Engineer: How does a small protein grip a surface that mixes greasy side chains with charged and polar ones? That is the problem at this site on NusG, a transcription termination/antitermination protein from Eubacteriales.

The target: MNWYAIFVETGFEDEVCLFINKRKIQIYNNIEYNLLVPKRRIYERKQGVRREVTKIMFPGYVLLETNNINEFYSRTRGGPHIIKFLKNNYNFLEVGVDEIKQILHMVDQEGFINISQALIMNDRIKIMEGPLLGQEGIIKKIDKRKGRAKVQFTINYNTLLIDLGIDIIQKIEASS

The starting 63-residue minibinder: MENFTEEEKKIVKQAQKLKKQGFSEAQIVLKLEEINPEFFQKQPPLYIIFLFPRIFQYLDENS

Folding the sequences together gives this model.
């Protein structure tokens, strides 16, 4: 099973997944596949009110895990809103194992990176629950007012900062 | 453009011209890959899928 990426019309990521799943292609030649559209649950401020919203992590893209990319492509190409599969020359491009693991470690079974619950202890953040649990080292900046953390992802020797949601539920100062 | 490399800035300028011509985001992606085949053919998939949303957000904010 390897991971690939499908370029789709922006805004139709979930619709493409529904189309592919309705085709029941898994009954052909022992094709196994999983589709993933990673989404972030984050806070947004609107007129001074903080609200939870969901944003697609990679607009225009569906991540695909399959044991048979050639047969999967053959049976899904030309579907509505599917533009192309990412490939070079004649080879479909595999998503790097270490890169996809960063995403998979954080998503739930439905593909959401949920808001993490955090405490502040002696001016340090401690994640108590959620996708950032045990991952404090990749948290590069905290915006307490907005309820957002800038989290480091490493892709092709580059680091990218992506906003993920945090909820700071308590501030604790140690007494001596 | 401060958040783009020099190679990426060239692509952003091309994307801006294509947007002014009325092409859709999907058409712009395909045309940029045609114009810059050596740049894109060596990129890992996650780099590509992070790059294009950053370009289009920039164009929307600076149109």
């Amino acid at each position: 099973m390897n991971w690939y990426a499908i370029f789709v019309e922006t805004g139709f990521e979930d619709e493409v997944c529904l189309f592919i799943n309705k085709r029941k292609i898994q009954i052909y030649n022992n094709i196994e596949y999983n589709l993933l559209v990673p989404k972030r649950r984050i806070y947004e401020r609107k007129q001074g009110v903080r609200r939870e919203v969901t944003k697609i992590m990679f607009p225009g893209y569906v991540l695909l895990e399959t044991n048979n990319i050639n047969e999967f492509y053959s049976r899904t190409r030309g579907g509505p809103h599917i533009i192309k599969f990412l490939k070079n020359n004649y080879n479909f491009l595999e998503v790097g194992v270490d890169e996809i693991k960063q995403i998979l470690h954080m998503v739930d079974q439905e593909g959401f990176i949920n808001i993490s619950q955090a405490l502040i202890m002696n001016d340090r953040i401690k994640i108590m629950e959620g996708p950032l649990l045990g991952q404090e080292g990749i948290i590069k900046k905290i915006d307490k007012r907005k309820g957002r953390a800038k989290v480091q992802f490493t892709i092709n020797y580059n680091t990218l900062l992506i906003d993920l949601g945090i909820d700071i539920i308590q501030k604790i100062e140690a007494s001596s | 453009m401060e958040n783009f490399t020099e190679e990426e800035k060239k692509i952003v300028k091309q994307a801006q011209k294509l947007k002014k011509q009325g092409f859709s985001e999907a058409q712009i992606v395909l045309k940029l890959e045609e114009i810059n085949p050596e740049f894109f053919q060596k990129q890992p998939p996650l780099y590509i899928i992070f790059l294009f949303p950053r370009i289009f957000q920039y164009l929307d904010e600076n149109s």

Analyst: Every structure and binding change here is a computer prediction, not a measurement. Each design makes swaps in the best binder so far, the reference, and is compared with it.

Engineer: What affinity change is expected for Leu30→Asp + Pro45→Trp + Phe50→Lys?

Analyst: A large decrease. In the reference, binder Leu30 rests on target Ile83 and Lys84, Pro45 on target Leu93 and Val95, and Phe50 on a greasy patch around target Phe58, Ile155 and Leu160. The variant cannot be placed reliably. Burying charges is probably costly, but no swap is isolated.

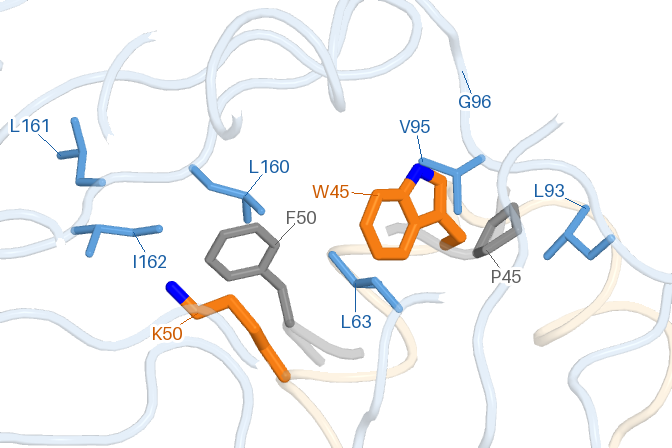
Pro45→Trp + Phe50→Lys near target Leu93, Val95 and Leu160, with old side chains gray, new ones orange and target residues blue. The close-ups each come from a single predicted structure, whose polar contacts are dashed; the description keeps to bonds found in a majority of the models.

Engineer: Would Glu33→Gln be a gain or a loss for binding?

Analyst: A predicted loss. This helix 2 residue trades its salt bridge with target Lys84 for a hydrogen bond. The missing charge attraction apparently outweighs a new contact between binder Ile49 and target Leu86.

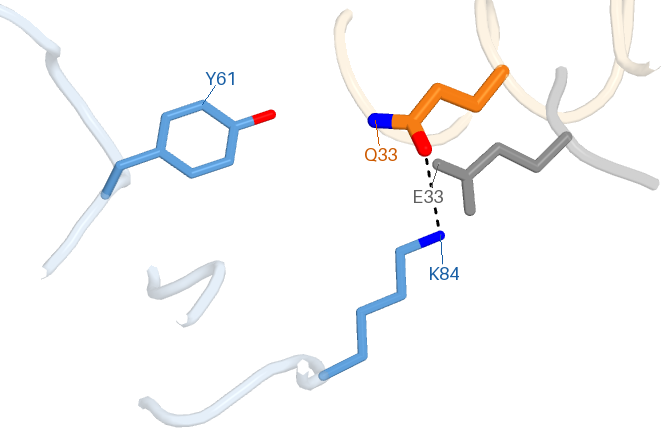
Glu33→Gln beside target Tyr61 and Lys84.

Engineer: Is Glu33→Asp + Ile49→Val + Phe50→Lys going to bind worse?

Analyst: Yes, far worse in the prediction, with no dependable bound arrangement. The swaps shorten the acid facing target Lys84, trim the side chain against target Phe58 and Tyr61, and put a charge at the greasy patch. Any of them could contribute.

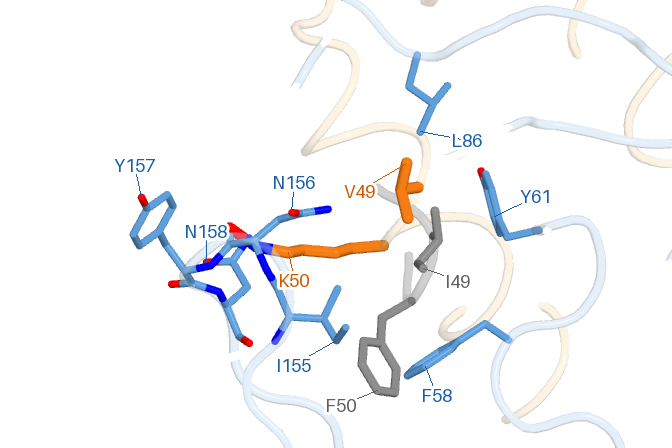
Ile49→Val + Phe50→Lys near target Phe58, Tyr61 and Ile155.

Engineer: Is Glu25→Met + Pro45→Lys + Tyr47→Gln worse at binding than the reference?

Analyst: Yes, it is modelled as much worse, and its placement is uncertain. Binder Glu25 and Tyr47 only graze the target in the reference, whereas Pro45 sits against target Leu93 and Val95. Lysine may suit those nonpolar neighbors poorly, though the effects cannot be separated.

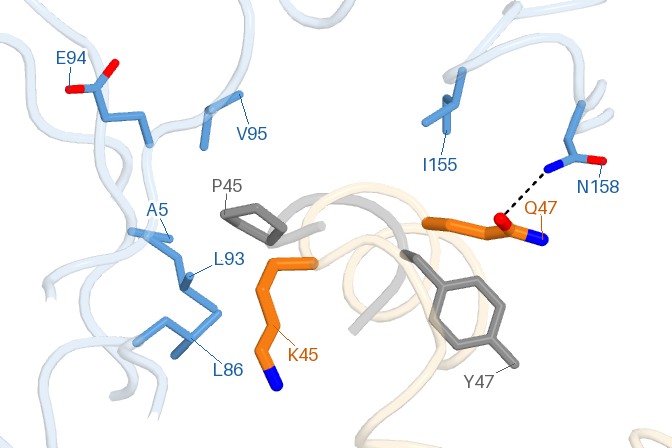
Pro45→Lys + Tyr47→Gln near target Leu93, Val95, Ile155 and Asn158.

Engineer: If Arg54→Lys is made, does binding suffer?

Analyst: No, predicted binding improves. Neither side chain at this helix 4 position keeps a lasting hold on the target, so the contacts don't explain the gain. This design becomes the reference.

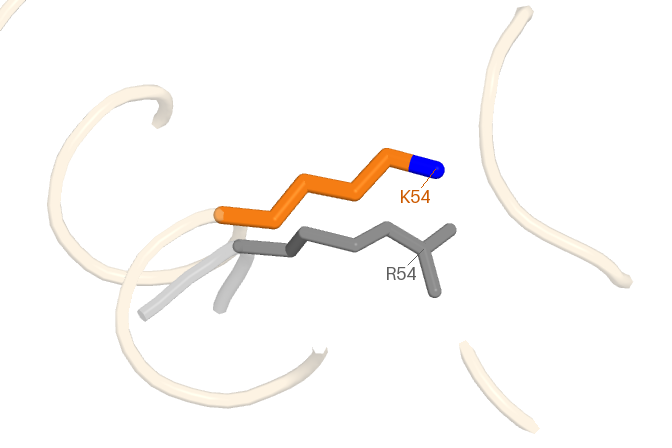
Arg54→Lys, with no target residue close enough to draw.

Engineer: How is affinity expected to change with Glu25→Gln + Ala26→Val + Val29→Arg?

Analyst: It is expected to fall sharply. Binder position 25 loses a hydrogen bond to target Thr10, and position 26 shifts from target Phe7 to Ile83. The arginine retains valine's contact with target Phe7 and adds target Tyr61 and a hydrogen bond to the target's Pro59 backbone, while binder Pro44 leaves target Ile155. New contacts need not make a better fit.

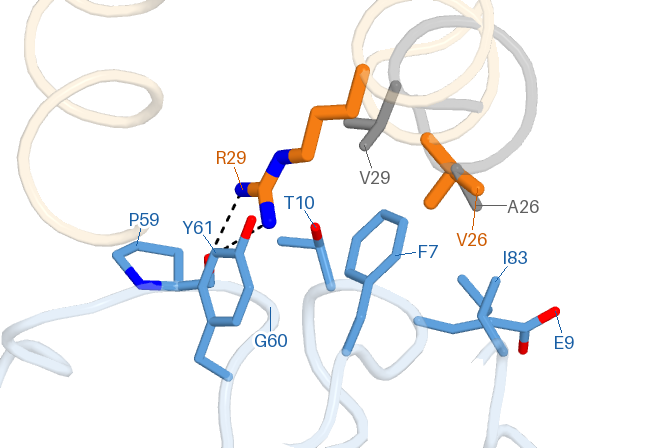
Ala26→Val + Val29→Arg near target Phe7, Pro59, Tyr61 and Ile83.

Engineer: Is Tyr47→Trp a gain or a loss?

Analyst: A computed loss. Tyrosine only brushes target Ile155, while tryptophan lies against target Ile155 and Asn158. Binder Pro44 loses its own contact with that isoleucine, so the larger ring may displace useful packing.

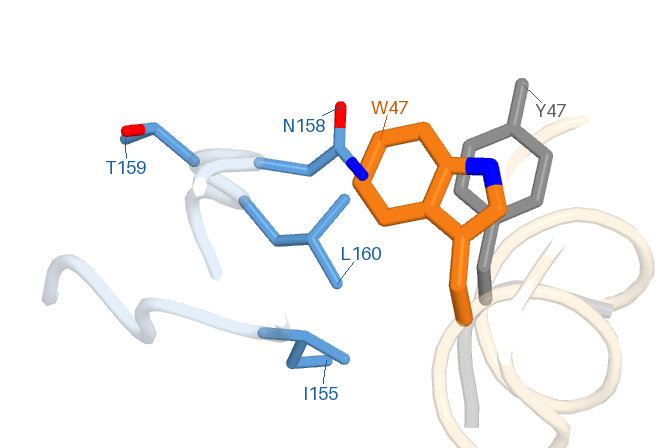
Tyr47→Trp beside target Ile155 and Asn158.

Engineer: Is the Phe52→Ile design going to bind worse?

Analyst: No, it is predicted to bind better. Isoleucine settles against target Tyr61, which phenylalanine hardly touches, suggesting that the branched shape fits that ring more closely. Binder Tyr47 also gains target Asn158, while binder Ala26 loses target Phe7. The swap joins Arg54→Lys in the reference.

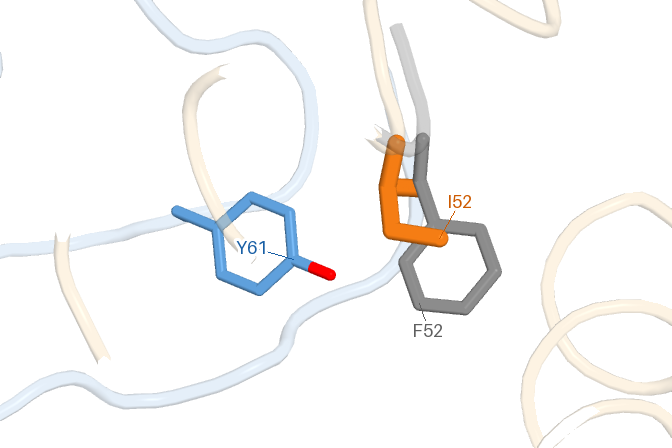
Phe52→Ile beside target Tyr61.

Engineer: Does Leu59→Ile bind less well than that reference?

Analyst: No, the predictions are comparable. Neither isomer consistently reaches the target, and the reference keeps leucine.

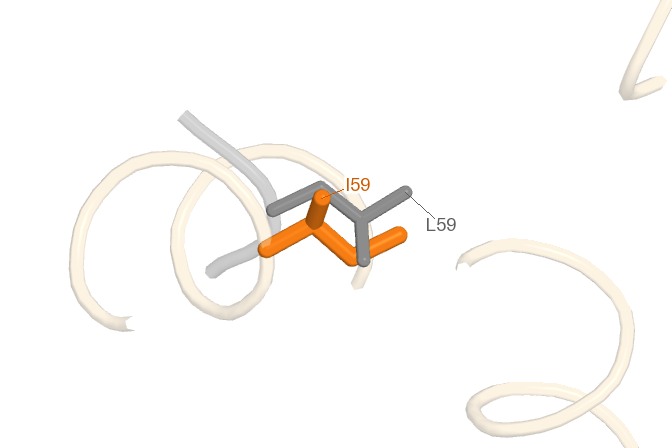
Leu59→Ile, with no target residue near enough to show.

Engineer: Would binding suffer with Glu33→Arg?

Analyst: Yes, modelled binding suffers badly. The acid that pairs with target Lys84 is gone, and no trustworthy pose emerges. Repulsion between the two positive side chains is a plausible cause.

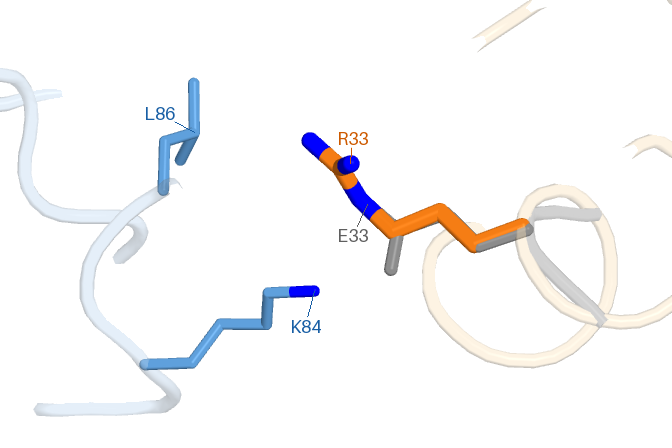
Glu33→Arg laid onto the earlier design's pose, near target Lys84 and Leu86.

Engineer: What is the expected affinity change for Phe50→Arg?

Analyst: A steep predicted decrease. Phenylalanine nestles among target Phe58, Phe153, Ile155, Leu160 and Ile162, of which arginine keeps only Leu160. Binder Pro53 also loses target Tyr61. This patch probably cannot compensate a charged group for the water it sheds.

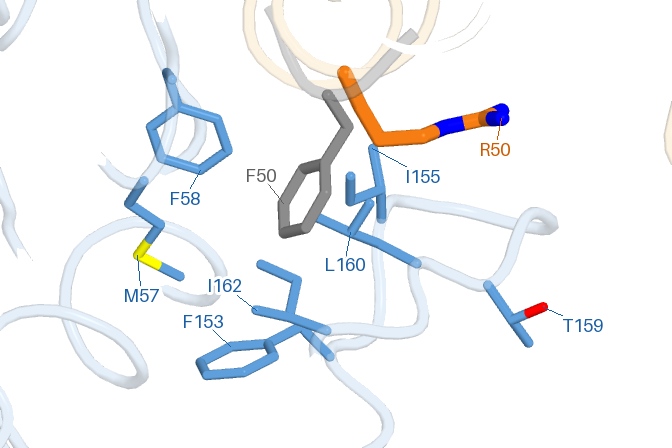
Phe50→Arg with target Phe58, Phe153, Ile155, Leu160 and Ile162.

Engineer: Would Ile52→Leu help or hurt binding?

Analyst: It is predicted to hurt. Leucine only skims target Tyr61, where isoleucine packs. They are the same size, so the position of the branch seems to matter.

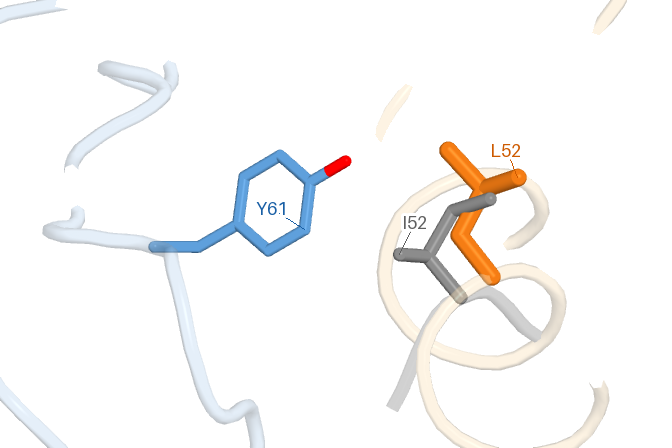
Ile52→Leu beside target Tyr61.

Engineer: Is Pro45→Ala + Leu46→Met + Pro53→Tyr going to weaken binding?

Analyst: No, computed binding strengthens. The alanine keeps target Leu93 but gives up target Glu94 and Val95. The methionine retains target Phe58, Val95, Glu99 and Ile155, losing target Ile103. The tyrosine exchanges target Pro59 and Tyr61 for target Phe58, Leu160 and Ile162.

Elsewhere, binder Leu30 gains target Phe7, binder Lys54 gains target Leu160, and binder Ala26 leaves target Ile83. The new ring may cover the greasy patch better, but the credit belongs to the set. All three swaps enter the reference.

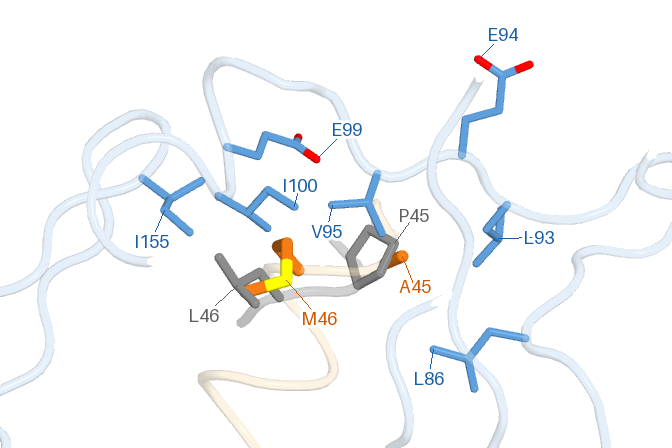
Pro45→Ala + Leu46→Met near target Leu93, Val95, Glu99 and Ile155.

Engineer: Is Glu33→Lys worse at binding than this reference?

Analyst: Yes, far worse by prediction. The salt bridge gives way to a positive charge close to target Lys84. Binder Tyr53 loses target Phe58, although binder Ile49 picks up target Leu86. Together with glutamine and arginine, this points to a need for negative charge here.

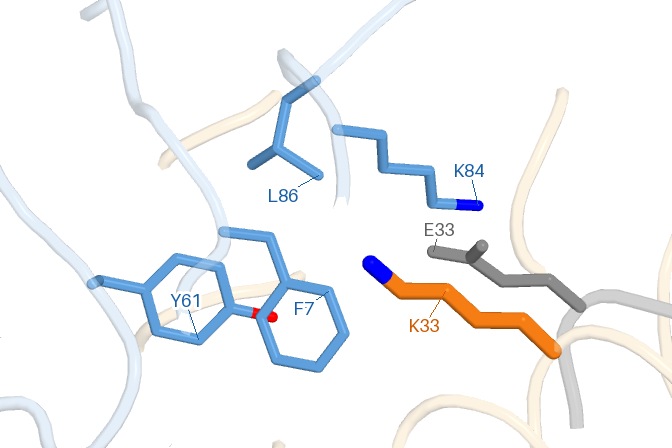
Glu33→Lys near target Tyr61, Lys84 and Leu86.

Engineer: If Val29→Thr is made, does binding suffer?

Analyst: No, it is expected to hold steady. Threonine has much the same shape as valine and likewise leans on target Phe7, so its hydroxyl seems tolerated. Valine stays.

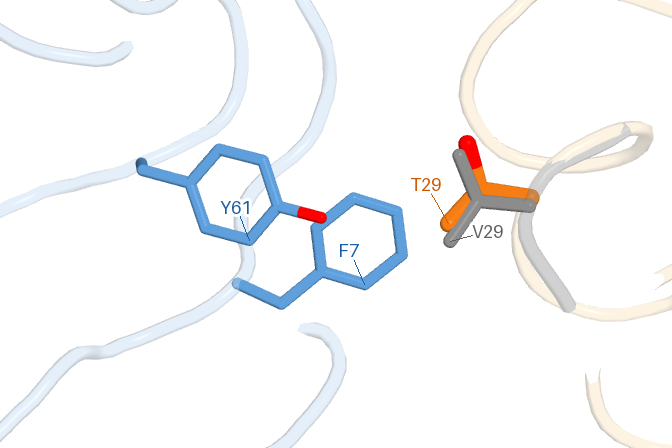
Val29→Thr beside target Phe7 and Tyr61.

Engineer: What change in affinity is predicted for Gln27→Glu?

Analyst: None to speak of. Neither the amide nor the acid has a stable partner on the target, and the swap is not kept.

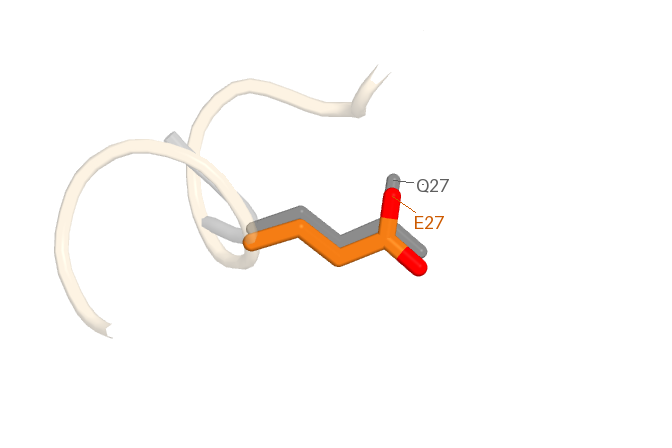
Gln27→Glu, with no target residue within drawing range.

Engineer: Would Phe4→Met be a gain or a loss?

Analyst: Neither, as modelled. This binder loop position makes no persistent target contact with either side chain, and the reference stands.

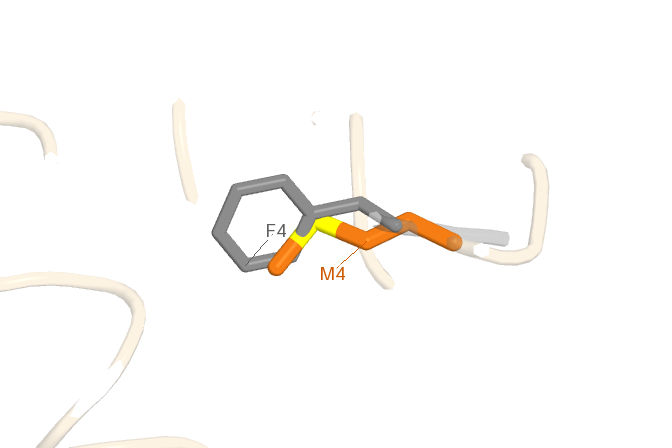
Phe4→Met, with no target residue close enough to appear.

Engineer: Is Phe50→Met going to bind worse?

Analyst: No, about equally in the prediction. Methionine holds target Ile155 and Leu160 while letting go of target Phe58 and Phe153, and binder Ile49 gains target Leu86. Set beside arginine, this suggests that nonpolar bulk matters more than an aromatic ring. Phenylalanine remains.

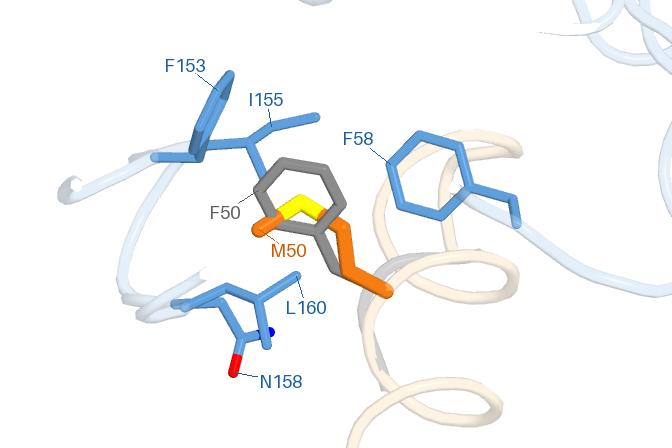
Phe50→Met with target Phe58, Phe153, Ile155 and Leu160.

Engineer: Does Met46→Arg bind worse than the reference?

Analyst: Yes, predicted binding is much worse. Arginine forms a salt bridge with target Glu99 and still touches target Val95 and Ile155, but loses target Phe58. Binder Ile49 again gains target Leu86. The ion pair probably fails to repay the cost of a charge among nonpolar neighbors.

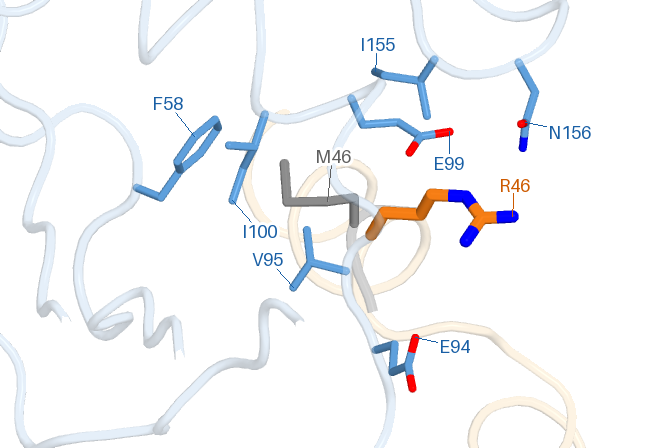
Met46→Arg near target Phe58, Val95, Glu99 and Ile155.

Engineer: Which design is best overall?

Analyst: The one carrying Pro45→Ala + Leu46→Met + Phe52→Ile + Pro53→Tyr + Arg54→Lys. It is predicted to bind far better than the start, with a confidently modelled interface.

Its sequence: MENFTEEEKKIVKQAQKLKKQGFSEAQIVLKLEEINPEFFQKQPAMYIIFLIYKIFQYLDENS

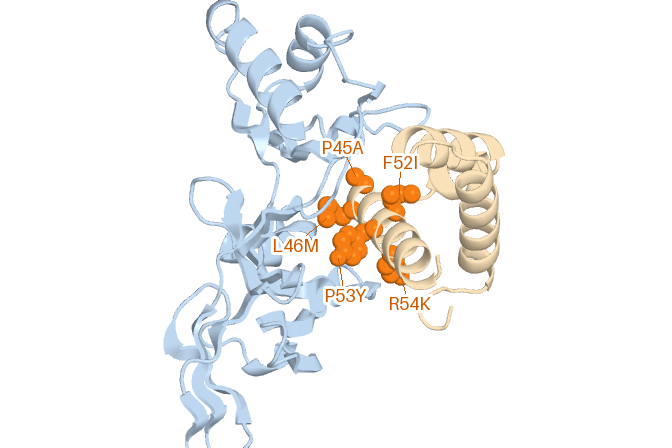
The final complex, target pale blue and binder pale orange, with side chains that differ from the start as orange spheres.

Engineer: What does this target want from a binder?

Analyst: The predictions favor a broad nonpolar face with a well-placed acid. On binder helix 4, Met46, Ile49, Phe50 and Tyr53 surround target Phe58 and together reach target Ile155, Leu160 and Ile162. Methionine also serves at position 50, while position 52 favors isoleucine over leucine or phenylalanine against target Tyr61. Lysine is preferred to arginine at 54, for unclear reasons.

On binder helix 2, Ala26, Val29 and Leu30 cover target Phe7, with threonine acceptable at 29, and Glu33 pairs with target Lys84. Binder Gln41 adds hydrogen bonding to target Asn89. The predictions argue against neutralizing or reversing the charge at binder position 33, putting tryptophan at 47, or placing a positive charge at 46 or 50, even where a salt bridge is on offer.